# Designing a minibinder against a PanZ family protein

The surface covered by this binder is mostly helical, with nonpolar side chains set among charged residues and exposed backbone groups. It belongs to an acetyl-CoA sensor PanZ family protein from Saccharospirillum.

Target sequence: MPVTLDLLSRTPLSDLPETDAPDLARLAQDMRACPCYQSAWIAWQASAPGVRLHAARFNGRIVGVAFVEGDCVLSLGVRALTRGRGVGRRMVSVLAQQYPLRLSAQIHPELATFVSACLTSLADRK

Starting design, a 65-residue minibinder: MEKEVKAYVALYEEIKNGGSRNEAKERTFVDMFVDLYAAAKRAGDKETVKLLQDYFNLFMEIPMQ

Here is the predicted structure of the unmutated complex.
């Protein structure tokens, strides 16, 4: 099942497709307990320079989000309904093809462990 | 939809002022956002879309404790 990542435009926010804002809101709710996700969301909504949102899509619907600044992963979230299906690993793999990824110092430790494990696995498969 | 938007804002205030996290209220708030955002977007009501989004961002800023 191919999951694709698209860079979402932030200007203006009201121009997002009708289904994207609800998908993003549901994901934000799923990630409500993650402070680094909430901080990245707030920065992205405020159009903080260099903060980008990559949306993981399956059948046109957003199932995950990665927030990045430069080459640094700020946070990553996957819909609760799709967790355990490899979406997060797929997102890291696709992003690593685009960036020499690094982790934000403020990233949640469990997320840092997950992303680091994905990156190590990719490097070992050369 | 002015009535529904006022209820949405009032629920934000209720969540903000509660002593602890209430997942049922938060789910209801997000459900209201989804429905109202879709309706305002279809109506071309950019002012309401902005208001809904501004309060959703304020909701996201509420401390987890």
């Amino acid at each position: 099942m191919p999951v694709t990542l698209d860079l979402l435009s932030r200007t203006p926010l009201s121009d997002l497709p009708e289904t994207d804002a609800p998908d993003l809101a549901r994901l934000a709710q799923d990630m409500r307990a993650c402070p680094c996700y909430q901080s990245a969301w707030i920065a992205w909504q405020a159009s903080a320079p260099g903060v980008r949102l990559h949306a993981a899509r399956f059948n046109g619907r957003i199932v995950g989000v990665a927030f990045v600044e430069g080459d640094c992963v700020l946070s990553l979230g996957v819909r609760a309904l799709t967790r355990g299906r490899g979406v997060g690993r797929r997102m890291v793999s696709v992003l690593a093809q685009q960036y020499p990824l690094r982790l934000s110092a403020q990233i949640h430790p469990e997320l840092a462990t997950f992303v680091s494990a994905c990156l190590t696995s990719l490097a070992d498969r050369k | 939809m002015e009535k529904e938007v006022k209820a949405y804002v009032a629920l934000y205030e209720e969540i903000k002022n509660g002593g602890s996290r209430n997942e049922a209220k938060e789910r209801t708030f997000v459900d209201m956002f989804v429905d109202l955002y879709a309706a305002a977007k279809r109506a071309g009501d950019k002012e309401t879309v902005k208001l809904l989004q501004d309060y959703f961002n304020l909701f996201m800023e509420i401390p987890m404790q």

The binder's second helix lies across target Ala21, Pro22 and Ala25 and forms salt bridges with target Glu18, Arg26 and Arg32. Its third helix reaches target Leu13, Ser14, Trp41 and Ile42, and its tail runs past target Arg32 and Ala33.

All structures and binding outcomes here are computer predictions, not measurements. Each trial is made from, and compared with, the best design so far, called the parent sequence.

## Trial 1: V30F

With V30F, the design is expected to be a weaker binder. Binder Val30, on the second helix, rests against target Ala25, Arg26 and Gln29. The variant cannot be placed reliably on the target, so its contacts are unknown, but a phenyl ring may be too bulky where the helices lie so close.

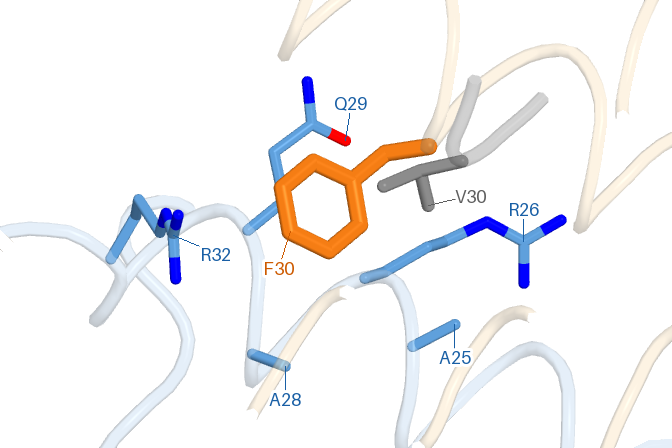
V30F, with the old side chain in gray, the new one in orange, and target Ala25, Arg26, Ala28, Gln29 and Arg32 in blue. The close-ups each come from a single predicted structure, whose polar contacts are dashed; a bond that most other predictions lack is treated as absent in the text.

## Trial 2: N22P

N22P gives what is expected to be a much stronger binder, and it joins the parent sequence. Binder Asn22 has no consistent contact with the target, and Pro22 only grazes target Arg32. Its neighbors gain more: binder Arg21 now hydrogen bonds to target Arg32 and Gln38, and binder Glu23 leans on Arg32, while the third helix loses some packing.

Position 22 begins the second helix, where proline's restricted backbone is well tolerated. The benefit may therefore come from setting the local shape.

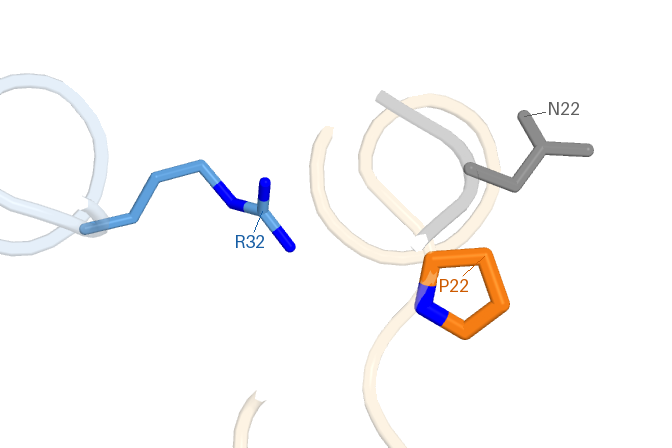
N22P beside target Arg32.

## Trial 3: Q53S

The Q53S variant is expected to be a stronger binder and becomes the parent sequence. On the third helix, binder Gln53 lies against target Leu13. Serine keeps that contact, adds target Ser14 and hydrogen bonds to its backbone. Binder Phe33 also reaches Leu13, and binder Tyr37 bonds to the backbone of target Leu16. The short side chain plausibly lets both helices settle closer.

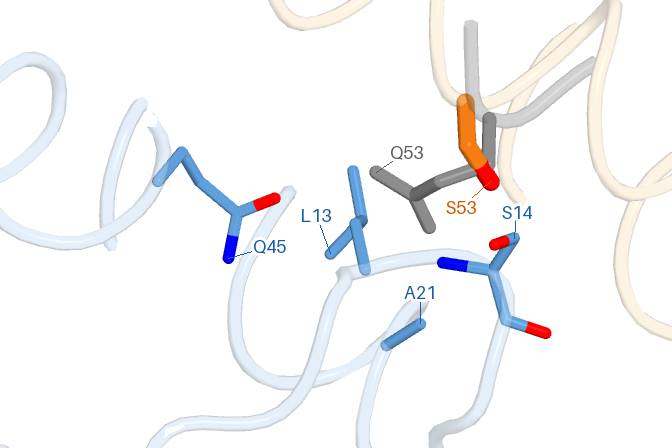
Q53S with target Leu13, Ser14, Ala21 and Gln45.

## Trial 4: S53E

After S53E, a much weaker binder is expected, so serine stays. Glutamate touches target Pro12 and Leu13 and hydrogen bonds to Ser14 and the Leu13 backbone. However, serine's bond to the Ser14 backbone goes, as do the contacts just gained by binder Phe33 and Tyr37. A longer, charged side chain seems to find partners at its neighbors' expense.

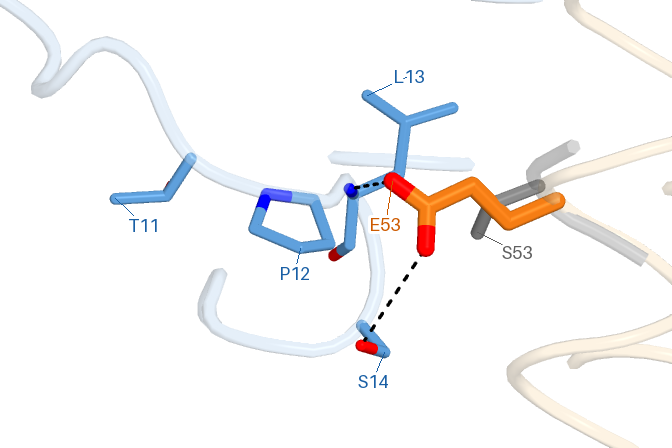
S53E with target Thr11, Pro12, Leu13 and Ser14.

## Trial 5: V30N

V30N leaves expected binding about the same, and valine is retained. Asparagine keeps valine's contacts with target Ala25 and Gln29, loses Arg26 and adds a hydrogen bond to the Ala25 backbone. Read alongside V30F, this suggests that compactness matters more than hydrophobicity at binder position 30.

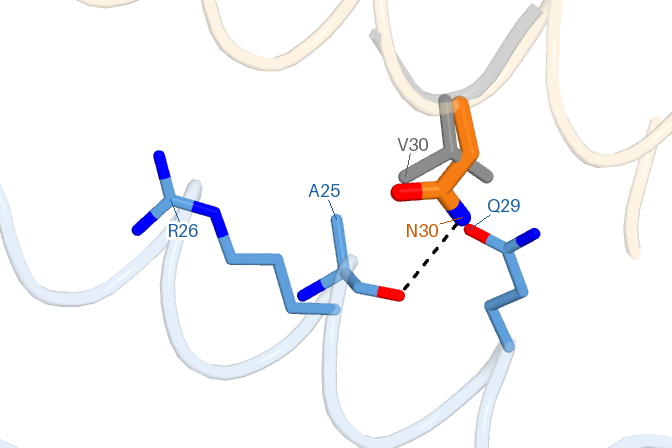
V30N against target Ala25, Arg26 and Gln29.

## Trial 6: E23L

The E23L variant is expected to bind about as well as the parent sequence and is not kept. Early in the binder's second helix, either glutamate or leucine lies against target Arg32. Arginine offers an aliphatic stem as well as a charged tip, which may be why the negative charge is dispensable.

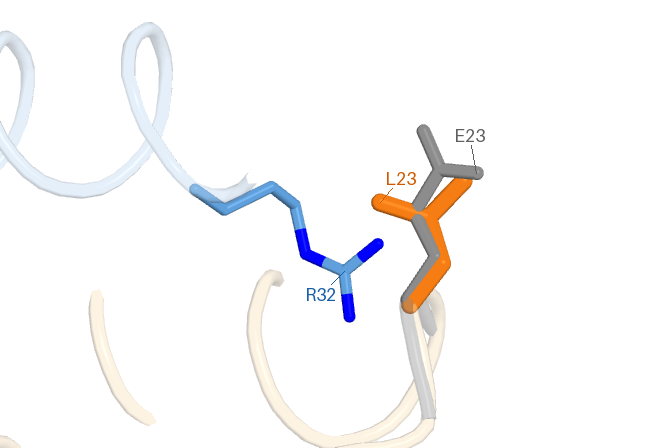
E23L next to target Arg32.

## Trial 7: E23Y, Y37L and M60F

Together, E23Y, Y37L and M60F are expected to make a much weaker binder. In the parent sequence, Glu23 touches target Arg32, Tyr37 bonds to the backbone of target Leu13 and Leu16, and Met60 fits among target Ala28, Gln38 and Trp41. The variant has no dependable modelled arrangement. Losing the tyrosine ring or replacing a flexible methionine with a rigid ring could each hurt, but their effects cannot be separated.

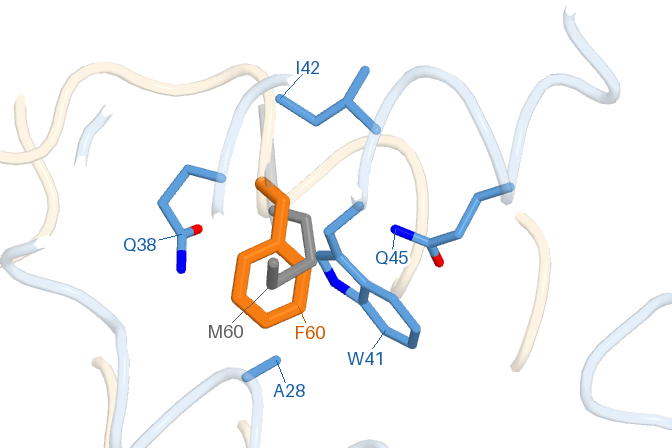
M60F among target Ala28, Gln38, Trp41, Ile42 and Gln45.

## Trial 8: R27D

Little change in binding is expected from R27D, so arginine remains. Binder Arg27, on the second helix, only brushes target Gln29, whereas aspartate hydrogen bonds to it. At the edge of an interface such a bond competes with water, which may explain why it brings no clear gain.

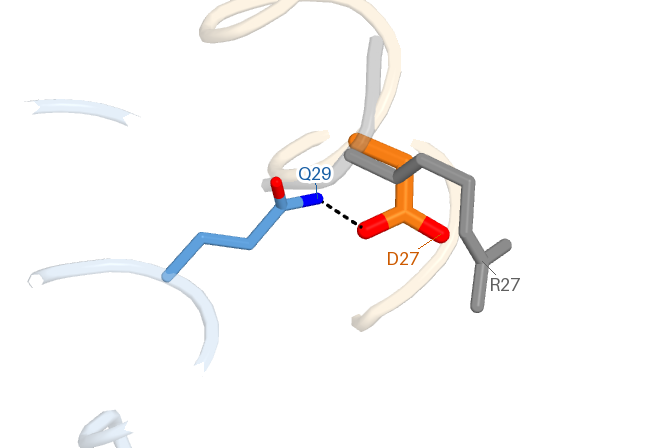
R27D beside target Gln29.

## Trial 9: A38L

A38L is expected to give a comparable binder and is set aside. Binder Ala38, on the second helix, hardly reaches target Glu18, while leucine lies against both Glu18 and Pro22. There appears to be room here, but covering a charged residue with a nonpolar group may offer little reward.

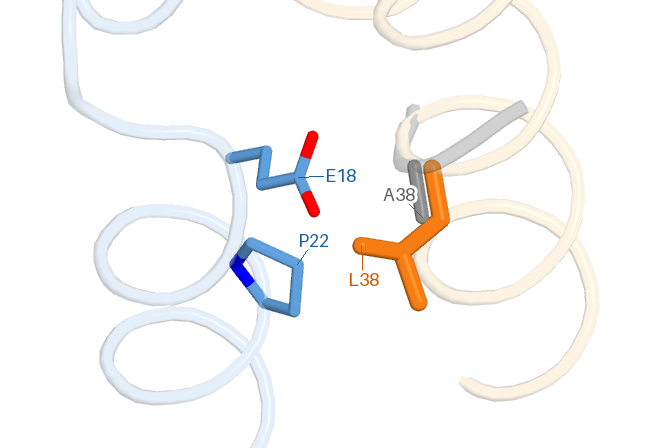
A38L with target Glu18 and Pro22.

## Trial 10: R21Q, E23M and M64W

The combination of R21Q, E23M and M64W is expected to be a stronger binder, and all three mutations enter the parent sequence. Binder position 21 gives up its hydrogen bonds to target Arg32 and Gln38, and position 23 also leaves Arg32. In the tail, Trp64 covers target Arg32 and Ala33, where methionine in the parent sequence meets only Arg32. Binder Phe59 and the backbone of binder Ile62 regain their contacts with that arginine.

The hold on Arg32 thus shifts toward the binder's C-terminal end. Tryptophan's broad ring suits an arginine partner, although no single mutation can be credited.

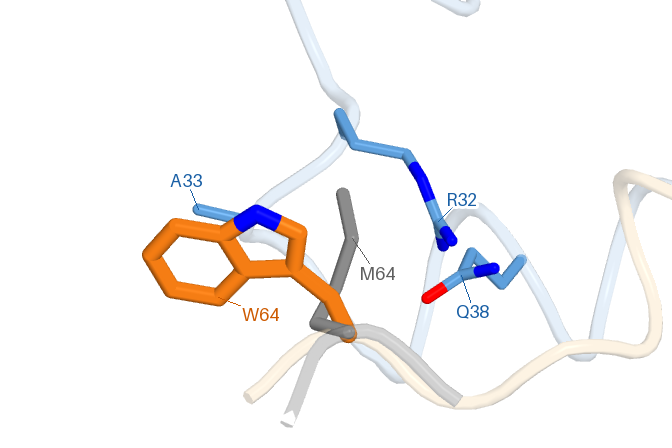
M64W with target Arg32, Ala33 and Gln38.

## Trial 11: R27T, K41M and R42S

A weaker binder is expected from R27T, K41M and R42S. Late in the second helix, binder Lys41 hydrogen bonds to the backbone of target Ser14 and Leu16, and binder Arg42 forms a salt bridge with target Glu18. Methionine and serine lose these polar links, while position 27 stays marginal. The losses at 41 and 42 are the likelier cause, in unknown shares.

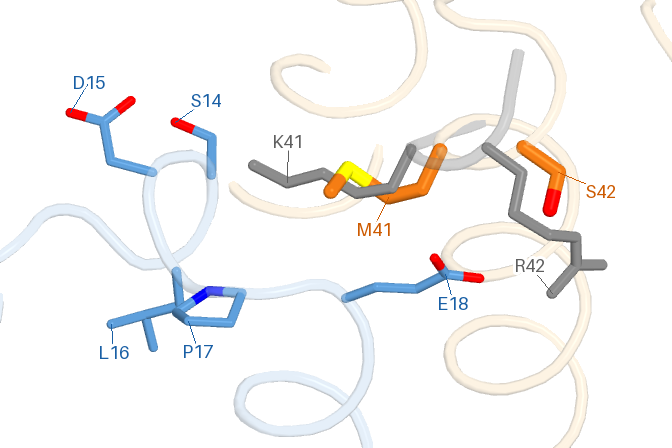
K41M and R42S along target Ser14 through Glu18.

## Trial 12: K41Y, F56Y and W64D

Carrying K41Y, F56Y and W64D, the design is expected to be a much weaker binder. Binder Tyr41 rests on target Pro17 and Glu18 without lysine's backbone bonds. Binder Tyr56 keeps phenylalanine's contacts with target Leu13, Ala25 and Trp41, but brings a hydroxyl into nonpolar surroundings. Binder Asp64 scarcely meets target Arg32 despite its opposite charge, and binder Phe59 and Ile62 lose that arginine too. Any of these changes could contribute.

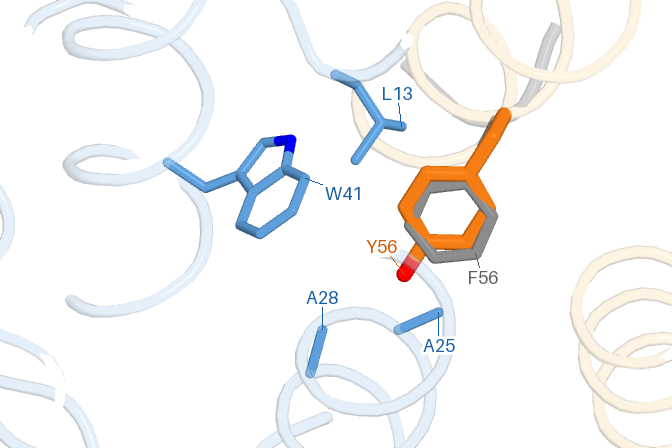
F56Y among target Leu13, Ala25, Ala28 and Trp41.

## Trial 13: E61F

Expected binding holds roughly steady with E61F, and glutamate stays. At the end of the binder's third helix, either side chain touches target Ile42. A ring should suit that nonpolar partner, but the backbones of binder Met60 and Ile62 lose their hydrogen bonds to target Gln38, perhaps cancelling any benefit.

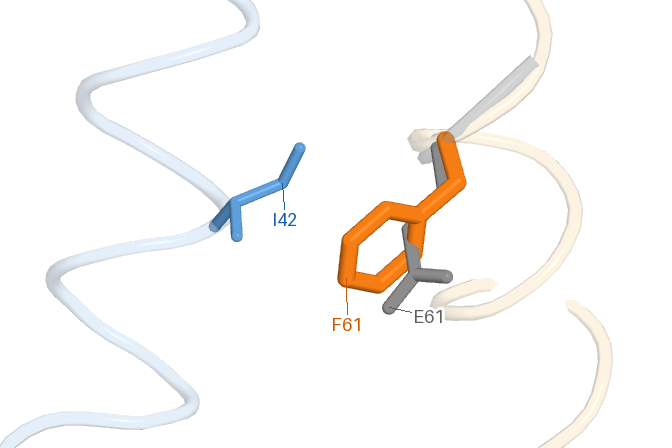
E61F beside target Ile42.

## Trial 14: Y37F

The Y37F variant is expected to be a similarly strong binder and is not adopted. Removing the hydroxyl from binder Tyr37 removes its bonds to the backbone of target Leu13 and Leu16. The ring still covers target Ala21 and Pro22 and now meets Ser14 and Glu18, suggesting that aromatic packing can suffice here.

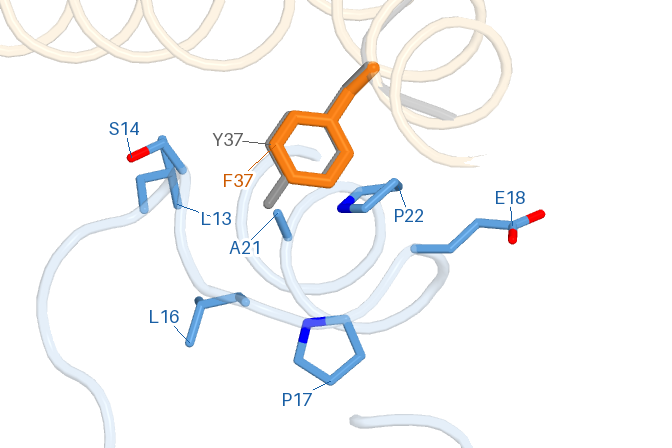
Y37F with target Leu13, Ser14, Leu16, Glu18, Ala21 and Pro22.

## Trial 15: Y37E

Y37E is expected to produce a far weaker binder. No reliable complex emerges, so the explanation rests on the old contacts. Glutamate removes the ring that both tyrosine and phenylalanine lay over target Ala21 and Pro22, and it would put a negative charge near target Glu18. Both effects are probably unfavorable.

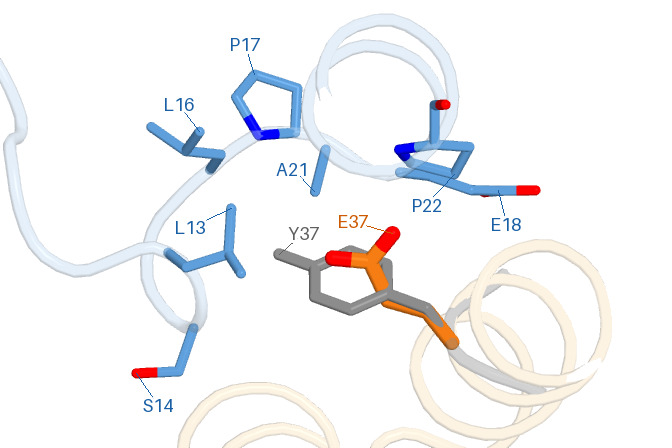
Y37E laid onto the pose of the parent sequence, with target Leu13, Leu16, Glu18, Ala21 and Pro22.

## Trial 16: S53N

With S53N, the design is expected to be a much weaker binder. Asparagine still touches target Leu13 but loses serine's contact and backbone bond with Ser14, and binder Phe33 and Phe56 both come away from Leu13. Glutamine, glutamate and asparagine all trail serine, which suggests that a small hydroxyl side chain best preserves the surrounding packing.

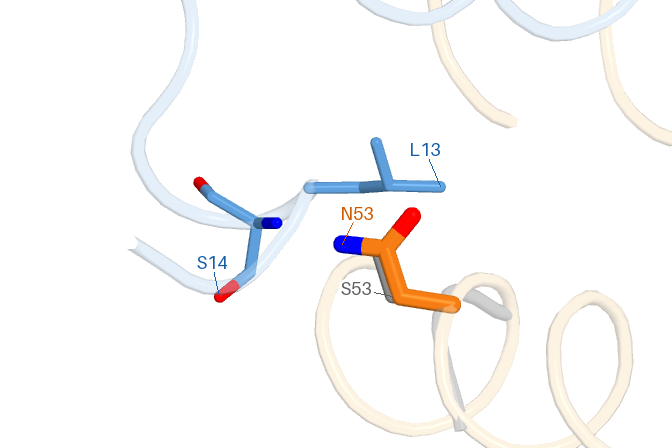
S53N next to target Leu13 and Ser14.

## Trial 17: V34D, Y37A and N57Y

A far weaker binder is expected when V34D, Y37A and N57Y are combined. In the parent sequence, Val34 rests on target Pro22 and Arg26, Tyr37 covers target Ala21 and Pro22, and Asn57 hydrogen bonds to target Trp41 and Gln45. The variant's placement is too uncertain to give contacts. Charge at 34, the missing ring at 37 and bulk at 57 are all possible causes.

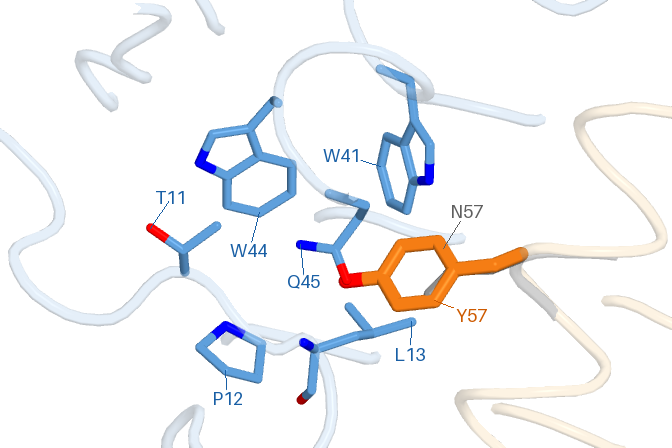
N57Y laid onto the pose of the parent sequence, with target Leu13, Trp41, Trp44 and Gln45.

## Trial 18: F33W

The F33W variant is expected to be a weaker binder, so phenylalanine stays. Both rings contact target Leu13, Ala21 and Ala25. Further along the second helix, however, binder Val34, Tyr37 and Lys41 lose packing against target Arg26, Pro22 and Glu18, respectively. The larger ring may shift the helix, at a cost that new contacts from binder Glu26 and Ala38 do not repay.

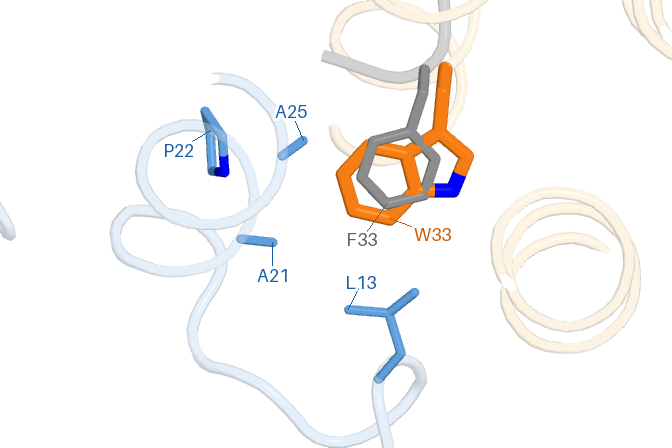
F33W with target Leu13, Ala21, Pro22 and Ala25.

## The final sequence

The best design comes from trial 10 and carries R21Q, N22P, E23M, Q53S and M64W. It is expected to be a much stronger binder than the starting design, and its interface is modelled with confidence.

Final sequence: MEKEVKAYVALYEEIKNGGSQPMAKERTFVDMFVDLYAAAKRAGDKETVKLLSDYFNLFMEIPWQ

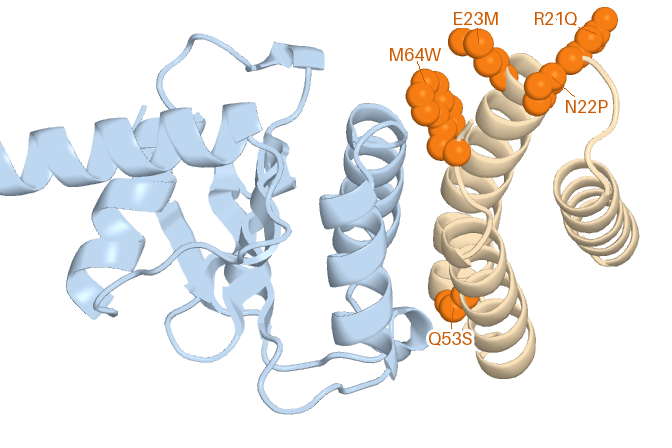
The whole final complex, with the target in pale blue, the binder in pale orange and the side chains that differ from the start as orange spheres.

## What this target wants from a binder

The predictions favor a closely fitted, largely nonpolar center. Binder Phe33 and Phe56 share target Leu13 and Ala25, binder Val34 covers target Pro22, and binder Met60 lies against target Trp41. Position 30 suits a compact residue, valine or asparagine. Position 37 suits tyrosine or phenylalanine over target Ala21 and Pro22, and position 53 favors serine against the backbone of target Ser14.

Around that center, the favored design keeps binder Glu26, Asp31 and Arg42 paired with target Arg32, Arg26 and Glu18, respectively, along with hydrogen bonds from binder Lys41 and Asn57, though none of these is tested alone. The predictions also favor proline at the start of the second helix and, as a set, binder Gln21, Met23 and Trp64.

They disfavor bulkier rings at binder positions 30 and 33, glutamate at 37, larger polar residues at 53, and combinations that remove the positive residues facing target Glu18. Added contacts at positions 27 and 38 leave predicted binding about the same, so a mutation is best judged by its effect on the whole interface.